# Editing a minibinder against the repressor NrdR

The target is the transcriptional repressor NrdR from Alphaproteobacteria.

Target sequence: MRCPFCSNNNTAVKDSRTTDDQTSIRRRRVCDACGSRFTTFEHVQLRDLNVLKRDGRMQPFDRDKVKKAILKSVHKRQITHEQVEKLVTSIARQLELLGEPEIKSTIIGEMVLESLNEIDSVSYIRFASVYQDFKNIDDFVDILSNIKPKK

Starting minibinder: GFDDLYEKLDSIDGDSFLLISYDAETKERETKTVNSKDEVKAYAEELFEKYGAEEVSSFVNENEGDEGEMIAVLFYKEDGNIVALLVIKKLN

Predicted structure:
Amino acid sequence: MRCPFCSNNNTAVKDSRTTDDQTSIRRRRVCDACGSRFTTFEHVQLRDLNVLKRDGRMQPFDRDKVKKAILKSVHKRQITHEQVEKLVTSIARQLELLGEPEIKSTIIGEMVLESLNEIDSVSYIRFASVYQDFKNIDDFVDILSNIKPKK
Amino acid sequence: GFDDLYEKLDSIDGDSFLLISYDAETKERETKTVNSKDEVKAYAEELFEKYGAEEVSSFVNENEGDEGEMIAVLFYKEDGNIVALLVIKKLN
């Protein structure tokens, strides 16, 4: 693998471990040329995912972008990092199983919202307010009717 | 919390605000205009006590390149039960 710092192609894996949820492999690498250390993650990808944005642009599915958006919504809530990882993995798997060559970005947002509604109402509303661009109190009032009972 | 709300409010340039509150149980709304940020803060604290809230969360509706147009405030219990909403909009 090419070193991201000096572009040398000789980088060695020094440690490999599965992530806590067992869905990915975390690898620690060292560049033979510059001695820089870096970490890579290996995820299962059943097929290539391309996202059609609302403005018509096509972009590869970005797992980390979805994860960061969820982490922002769950900030200071009792939702663990492990729960967020499982959520992102579940979304990626569902998208792969749809079989569509292009995934509308709205479908990704809807999957996140549905999952957050099951987990935490405050996080659900935080994500919805950004994702659906809430402009007024009616937007917030309407979303309250969608809150699912918690067990 | 309130610290996050006050930081967002203090960053807004202006002193005139439209306040819209919503009671999550009765579904009634109240509208009020205030002419200072201190009045906004006092009203938010009044709602917190009135509804027996235990936590608050605030957020600004931001998109790429957009300035915050309103601040939304959720009042809720620790179990996540939402008891009230407040929307704060700057007046020109």
């Amino acid at each position: 693998m090419r070193c991201p710092f000096c572009s040398n192609n000789n980088t060695a894996v020094k440690d490999s471990r599965t992530t806590d949820d067992q869905t990915s492999i975390r690898r620690r690498r060292v560049c033979d040329a510059c001695g820089s250390r870096f970490t890579t993650f290996e995820h299962v990808q059943l097929r290539d995912l391309n996202v059609l944005k609302r403005d018509g642009r096509m972009q590869p599915f970005d797992r980390d972008k979805v994860k960061k958006a969820i982490l922002k919504s769950v900030h200071k809530r009792q939702i663990t990092h492990e729960q967020v990882e499982k959520l992102v993995t579940s979304i990626a798997r569902q998208l792969e199983l749809l079989g569509e060559p292009e995934i509308k970005s709205t479908i990704i947002g809807e999957m996140v919202l549905e999952s957050l509604n099951e987990i935490d109402s405050v996080s659900y509303i935080r994500f919805a307010s950004v994702y659906q661009d809430f402009k007024n109190i009616d937007d917030f009032v309407d979303i309250l009717s969608n809150i699912k009972p918690k067990k | 919390g309130f610290d996050d709300l006050y930081e967002k409010l203090d960053s807004i340039d202006g002193d005139s605000f439209l306040l819209i509150s919503y009671d999550a149980e009765t579904k009634e709304r109240e509208t009020k205009t205030v002419n200072s940020k201190d009045e906004v803060k006092a009203y938010a604290e009044e709602l917190f006590e009135k509804y027996g809230a235990e936590e608050v969360s605030s957020f600004v509706n931001e998109n790429e390149g957009d300035e915050g147009e309103m601040i939304a405030v959720l009042f809720y219990k620790e179990d996540g039960n939402i008891v009230a909403l407040l929307v704060i909009k700057k007046l020109n």

All structures and binding effects here are computed predictions that only experiments could confirm.

Step 1. Y76->L with K89->A ranked far worse than the starting design. The binder's Y76, on strand 4, had rested against the target's V122, while K89, on strand 5, had no steady partner. The edited binder could not be placed reliably on the target, so there were no new contacts to explain the drop. Both edits were discarded.

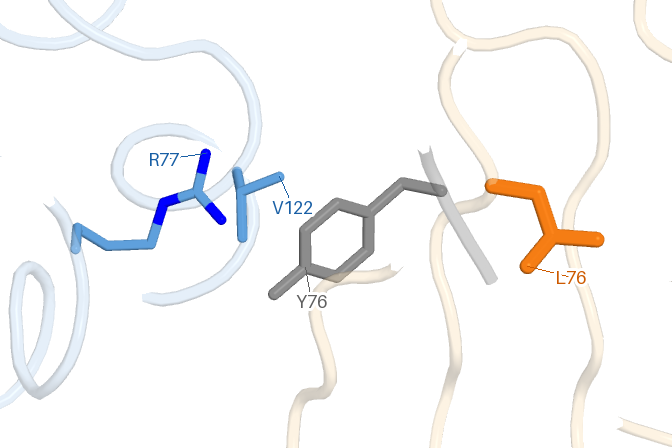
Y76->L near the target's R77 and V122, with the old side chain in gray, the new one in orange and target residues in blue. Only one of the repeated predictions is pictured each time, with dashes for its possible hydrogen bonds; a bond that most other predictions lack is treated as absent in the text.

Step 2. R29->Q and Y76->F left the ranking about level. On strand 2, the binder's salt bridge to the target's D138 became a hydrogen bond. F76 kept the contact with the target's V122 and also leaned on its R77. Similar side chains seemed able to do similar jobs, and the starting design stayed in place.

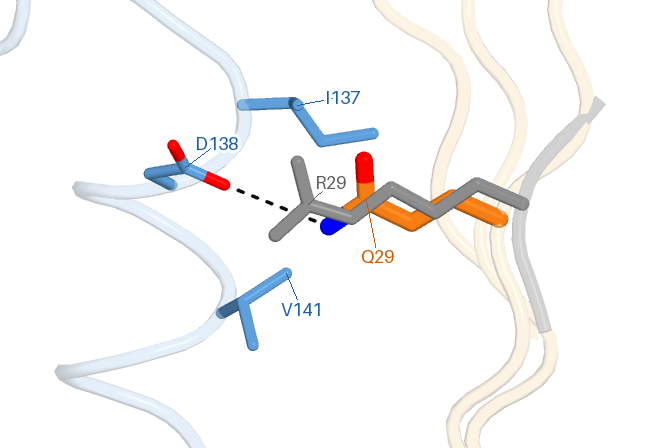
R29->Q with the target's I137, D138 and V141.

Step 3. I20->D plus K50->E outperformed the start in silico and became the best design so far. Position 20, on strand 1, touched the target's I137 before and after, and position 50, on helix 2, had no steady contact either way. Nearby packing grew: the binder's Y22, I82 and V87 reached the target's I137, I125 and F140, respectively. Aspartate is an odd partner for isoleucine, so any benefit from it may have been indirect.

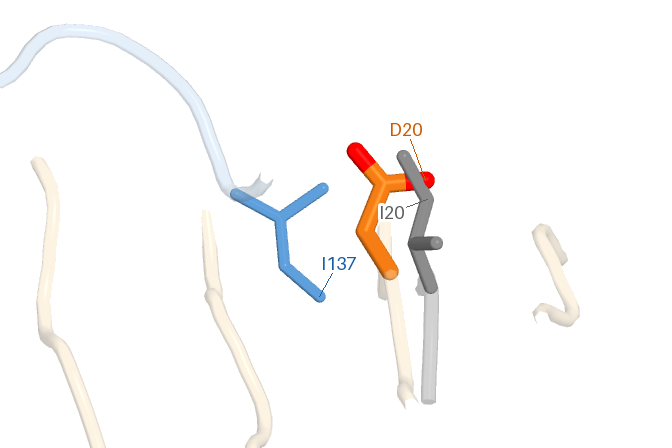
I20->D beside the target's I137.

Step 4. The predicted effect of R29->K and E62->Y was neutral, and neither was kept. Lysine preserved the positive charge and the salt bridge to the target's D138. The binder's loop residue E62 had only grazed the target's K72, and tyrosine found no lasting partner, so little was traded.

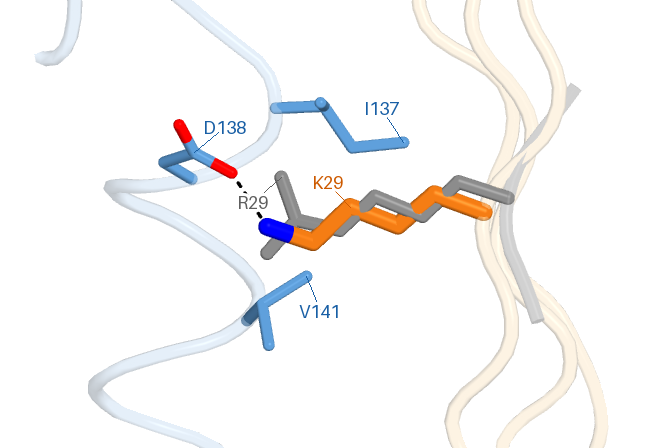
R29->K with the target's I137, D138 and V141.

Step 5. A24->V with F59->K ranked worse and was dropped. The binder's F59, on strand 3, had lain against the target's I125, R126 and F140. Lysine gave those up, touched the target's V130 and came close to its K72, another positive charge. Lost ring packing and repulsion plausibly outweighed the faint contact that V24, in a binder loop, made with the target's L144.

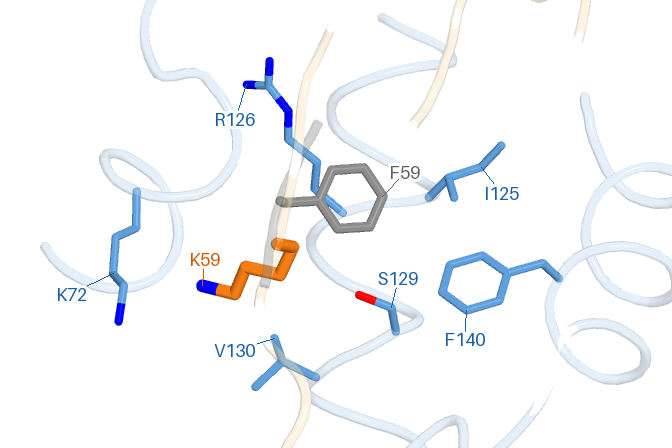
F59->K among the target's K72, I125, R126, S129, V130 and F140.

Step 6. R29->K together with L85->N underperformed by a wide margin in silico and was set aside. On strand 5, L85 had nestled against the target's F140, V141 and L144, but asparagine held only F140. This time K29 also lost the bridge to the target's D138. Since R29->K had been tolerated in step 4, the likelier cause was a polar amide facing a hydrophobic patch.

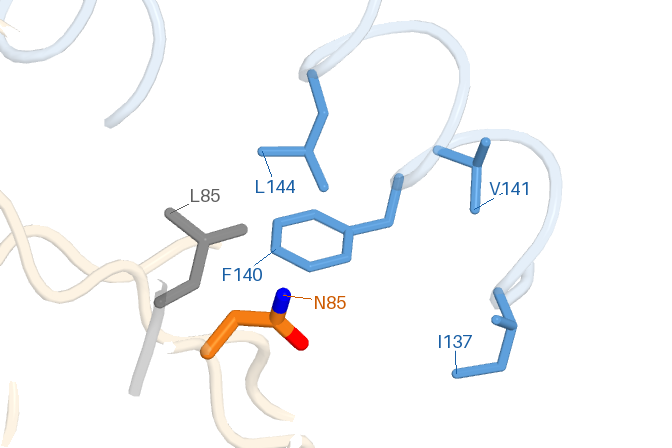
L85->N facing the target's I137, F140, V141 and L144.

Step 7. For D20->S and E62->D, the predicted effect was negative, so neither was retained. Serine still touched the target's I137, while the shorter D62 lost the marginal contact with its K72. Two gains from step 3 disappeared, the binder's Y22 on I137 and I82 on the target's I125, which hinted at looser packing around the edits.

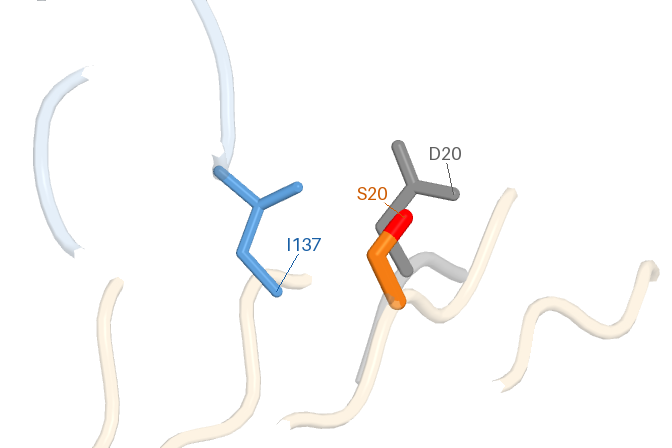
D20->S beside the target's I137.

Step 8. Y22->R, D66->E and L85->Y ranked far worse, and all were discarded. The binder's Y22, on strand 1, and L85 had together covered the target's I137, F140, V141 and L144, whereas loop residue D66 had no steady contact. No trustworthy bound arrangement emerged. A charge and a bulkier ring may both have suited this oily surface poorly, though their effects could not be separated.

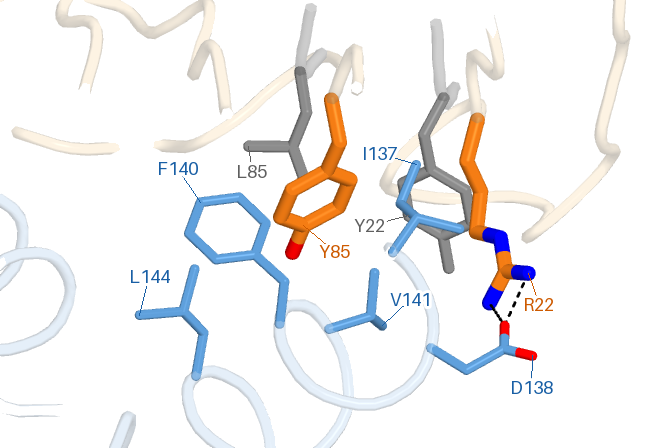
L85->Y and Y22->R with the target's I137, D138, F140, V141 and L144.

Step 9. Y76->E with K89->S ranked about the same and was not adopted. Glutamate turned a hydrogen bond with the target's R77 into a salt bridge and still touched its V122. Serine lost the hydrogen bond that the binder's K89 had by then formed with the backbone of the target's K135. These changes, with others nearby, may have cancelled out.

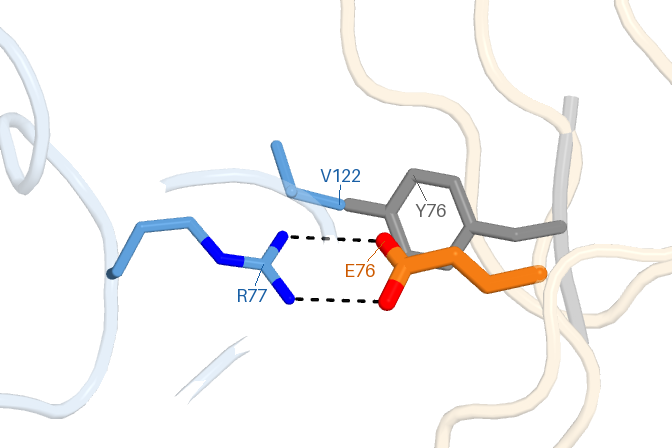
Y76->E with the target's R77 and V122.

Step 10. K8->L and G14->S ranked better, giving a new best design so far. Neither position, one on helix 1 and one in a loop, held a steady target contact before or after. The binder's Y76 gained packing on the target's R77, while F59 slipped off the target's I125. Those shifts did not clearly explain the improvement.

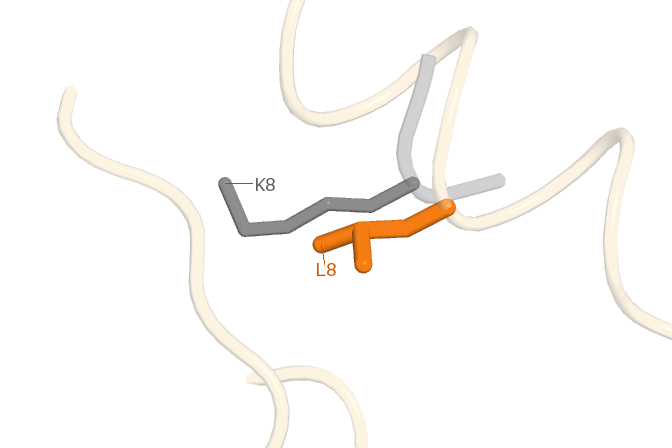
K8->L, with no target residue near enough to be drawn.

Step 11. F59->L with N61->F underperformed in silico and was dropped. Leucine kept the contacts with the target's R126 and F140. In the neighboring binder loop, N61 had hydrogen-bonded to the backbone of the target's S129 and F134, and phenylalanine instead packed on F134, K135, N136 and F140. The binder's M70 lost its hold on F134 and K135, suggesting that the ring displaced existing packing.

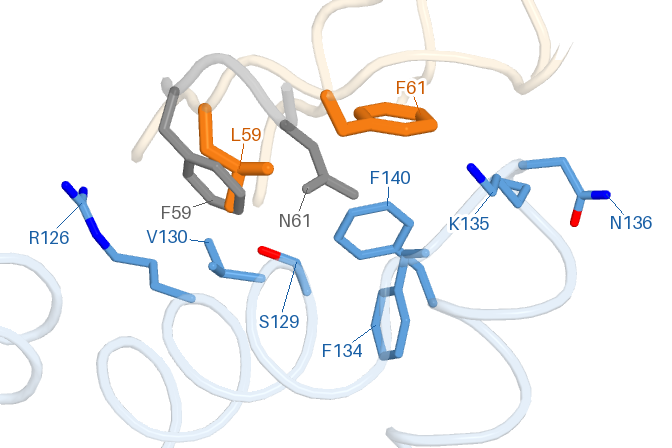
N61->F and F59->L with the target's R126, S129, V130, F134, K135, N136 and F140.

Step 12. The predicted effect of F59->D, I82->F and K89->Y was negative, and none was kept. D59 retained the target's R126 but lost its F140. In a binder loop, F82 added the target's S121, V122 and I147 to I125 and L144, while Y89 traded the target's K135 for N136 and I137. The binder shifted as a whole and lost contacts around the target's D133 and F134, perhaps offsetting the new ones.

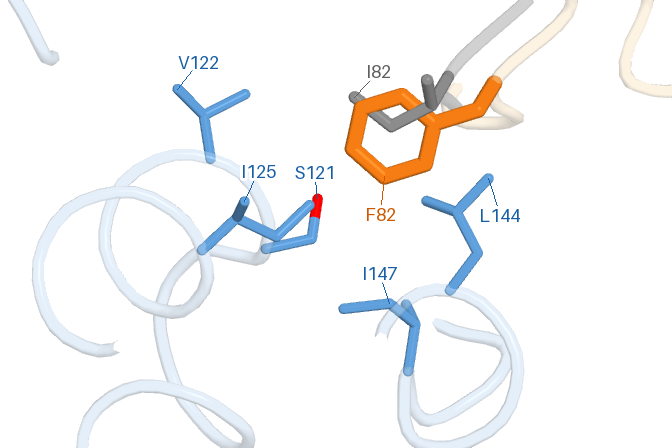
I82->F among the target's S121, V122, I125, L144 and I147.

Step 13. N63->L, L74->I and I82->F ranked worse and were discarded. The binder's loop residue L63 kept the target's D133 and added V130. On strand 4, however, I74 held the target's I125 but lost V122, and F82 touched only its L144. All three new side chains were hydrophobic, so the trouble probably lay in their shape or placement.

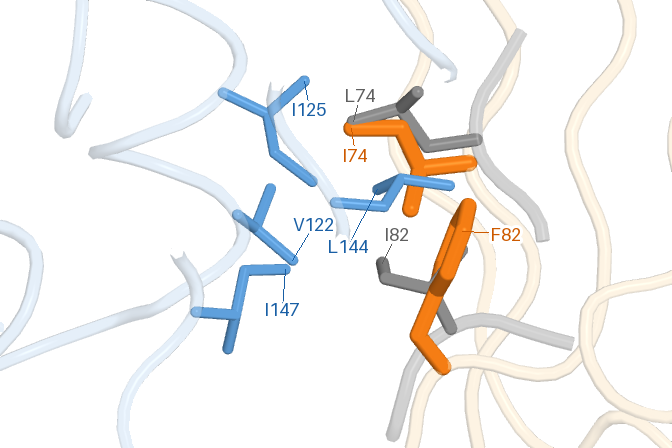
I82->F and L74->I with the target's V122, I125, L144 and I147.

Step 14. V56->A, N61->P and Y76->E outperformed the best design so far in silico and were carried forward. Position 56, on strand 3, had no steady contact in either form. Proline replaced the hydrogen bonds to the target's backbone with packing on its S129, and may have stiffened the binder's loop. E76 gave up the tyrosine's packing for a salt bridge with the target's R77, which also gained a hydrogen bond from the binder's S57. Y76->E had been part of a neutral pair in step 9, so it could not be credited alone.

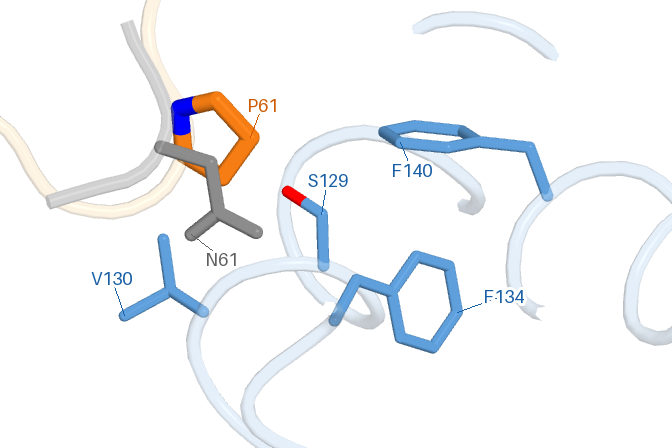
N61->P near the target's S129, V130, F134 and F140.

Step 15. D20->I with A56->P ranked worse and was not kept. Isoleucine touched the target's I137 just as aspartate had, and P56 had no steady partner. The binder's M70, L85 and V87 lost the target's F134, V141 and F140, respectively. Proline may have distorted strand 3, or the reversal at position 20 may have undone an earlier gain.

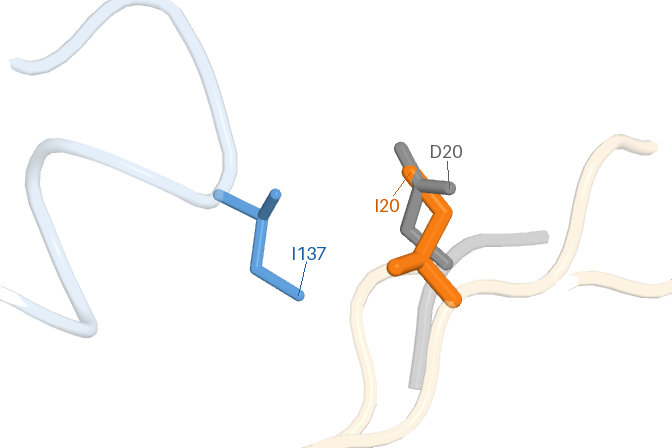
D20->I beside the target's I137.

The overall best was the design from step 14, which ranked far better than the start and had a confidently predicted interface. It carried K8->L, G14->S, I20->D, K50->E, V56->A, N61->P and Y76->E.

Final minibinder: GFDDLYELLDSIDSDSFLLDSYDAETKERETKTVNSKDEVKAYAEELFEEYGAEEASSFVPENEGDEGEMIAVLFEKEDGNIVALLVIKKLN

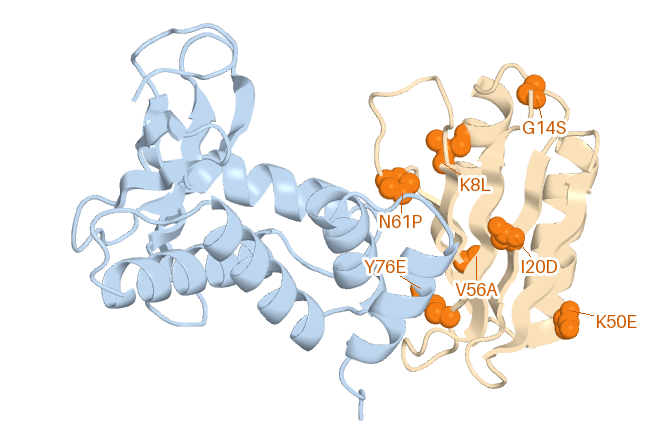
The final complex, with the target in pale blue, the binder in pale orange and the side chains that differ from the start as orange spheres.

The predictions favored a binder that laid well-fitted nonpolar side chains across the target's V122, I125, I137, F140, V141 and L144. The binder's Y22, F59, M70, A72, L74, I82, L85 and V87 carried that surface. Leucine at 85 and aromatic rings at 22 and 59 looked most worth preserving, along with leucine at 74 and isoleucine at 82, although every edit to them came with others.

Around the rim, the predictions favored complementary charges: the binder's D4 with the target's K76, E76 with R77, and R29 with D138, though glutamine or lysine could be tolerated at 29. The binder's K89 added a hydrogen bond to the backbone of the target's K135. Aspartate at 20 and proline at 61 belonged to the preferred combination, without separate evidence for either.

The edits to avoid, on these predictions, were those putting charge at binder positions 22 or 59, a polar or bulky residue at 85, or phenylalanine at 61 or 82. Touching more target residues was not enough to rank better, particularly when existing packing was lost along the way.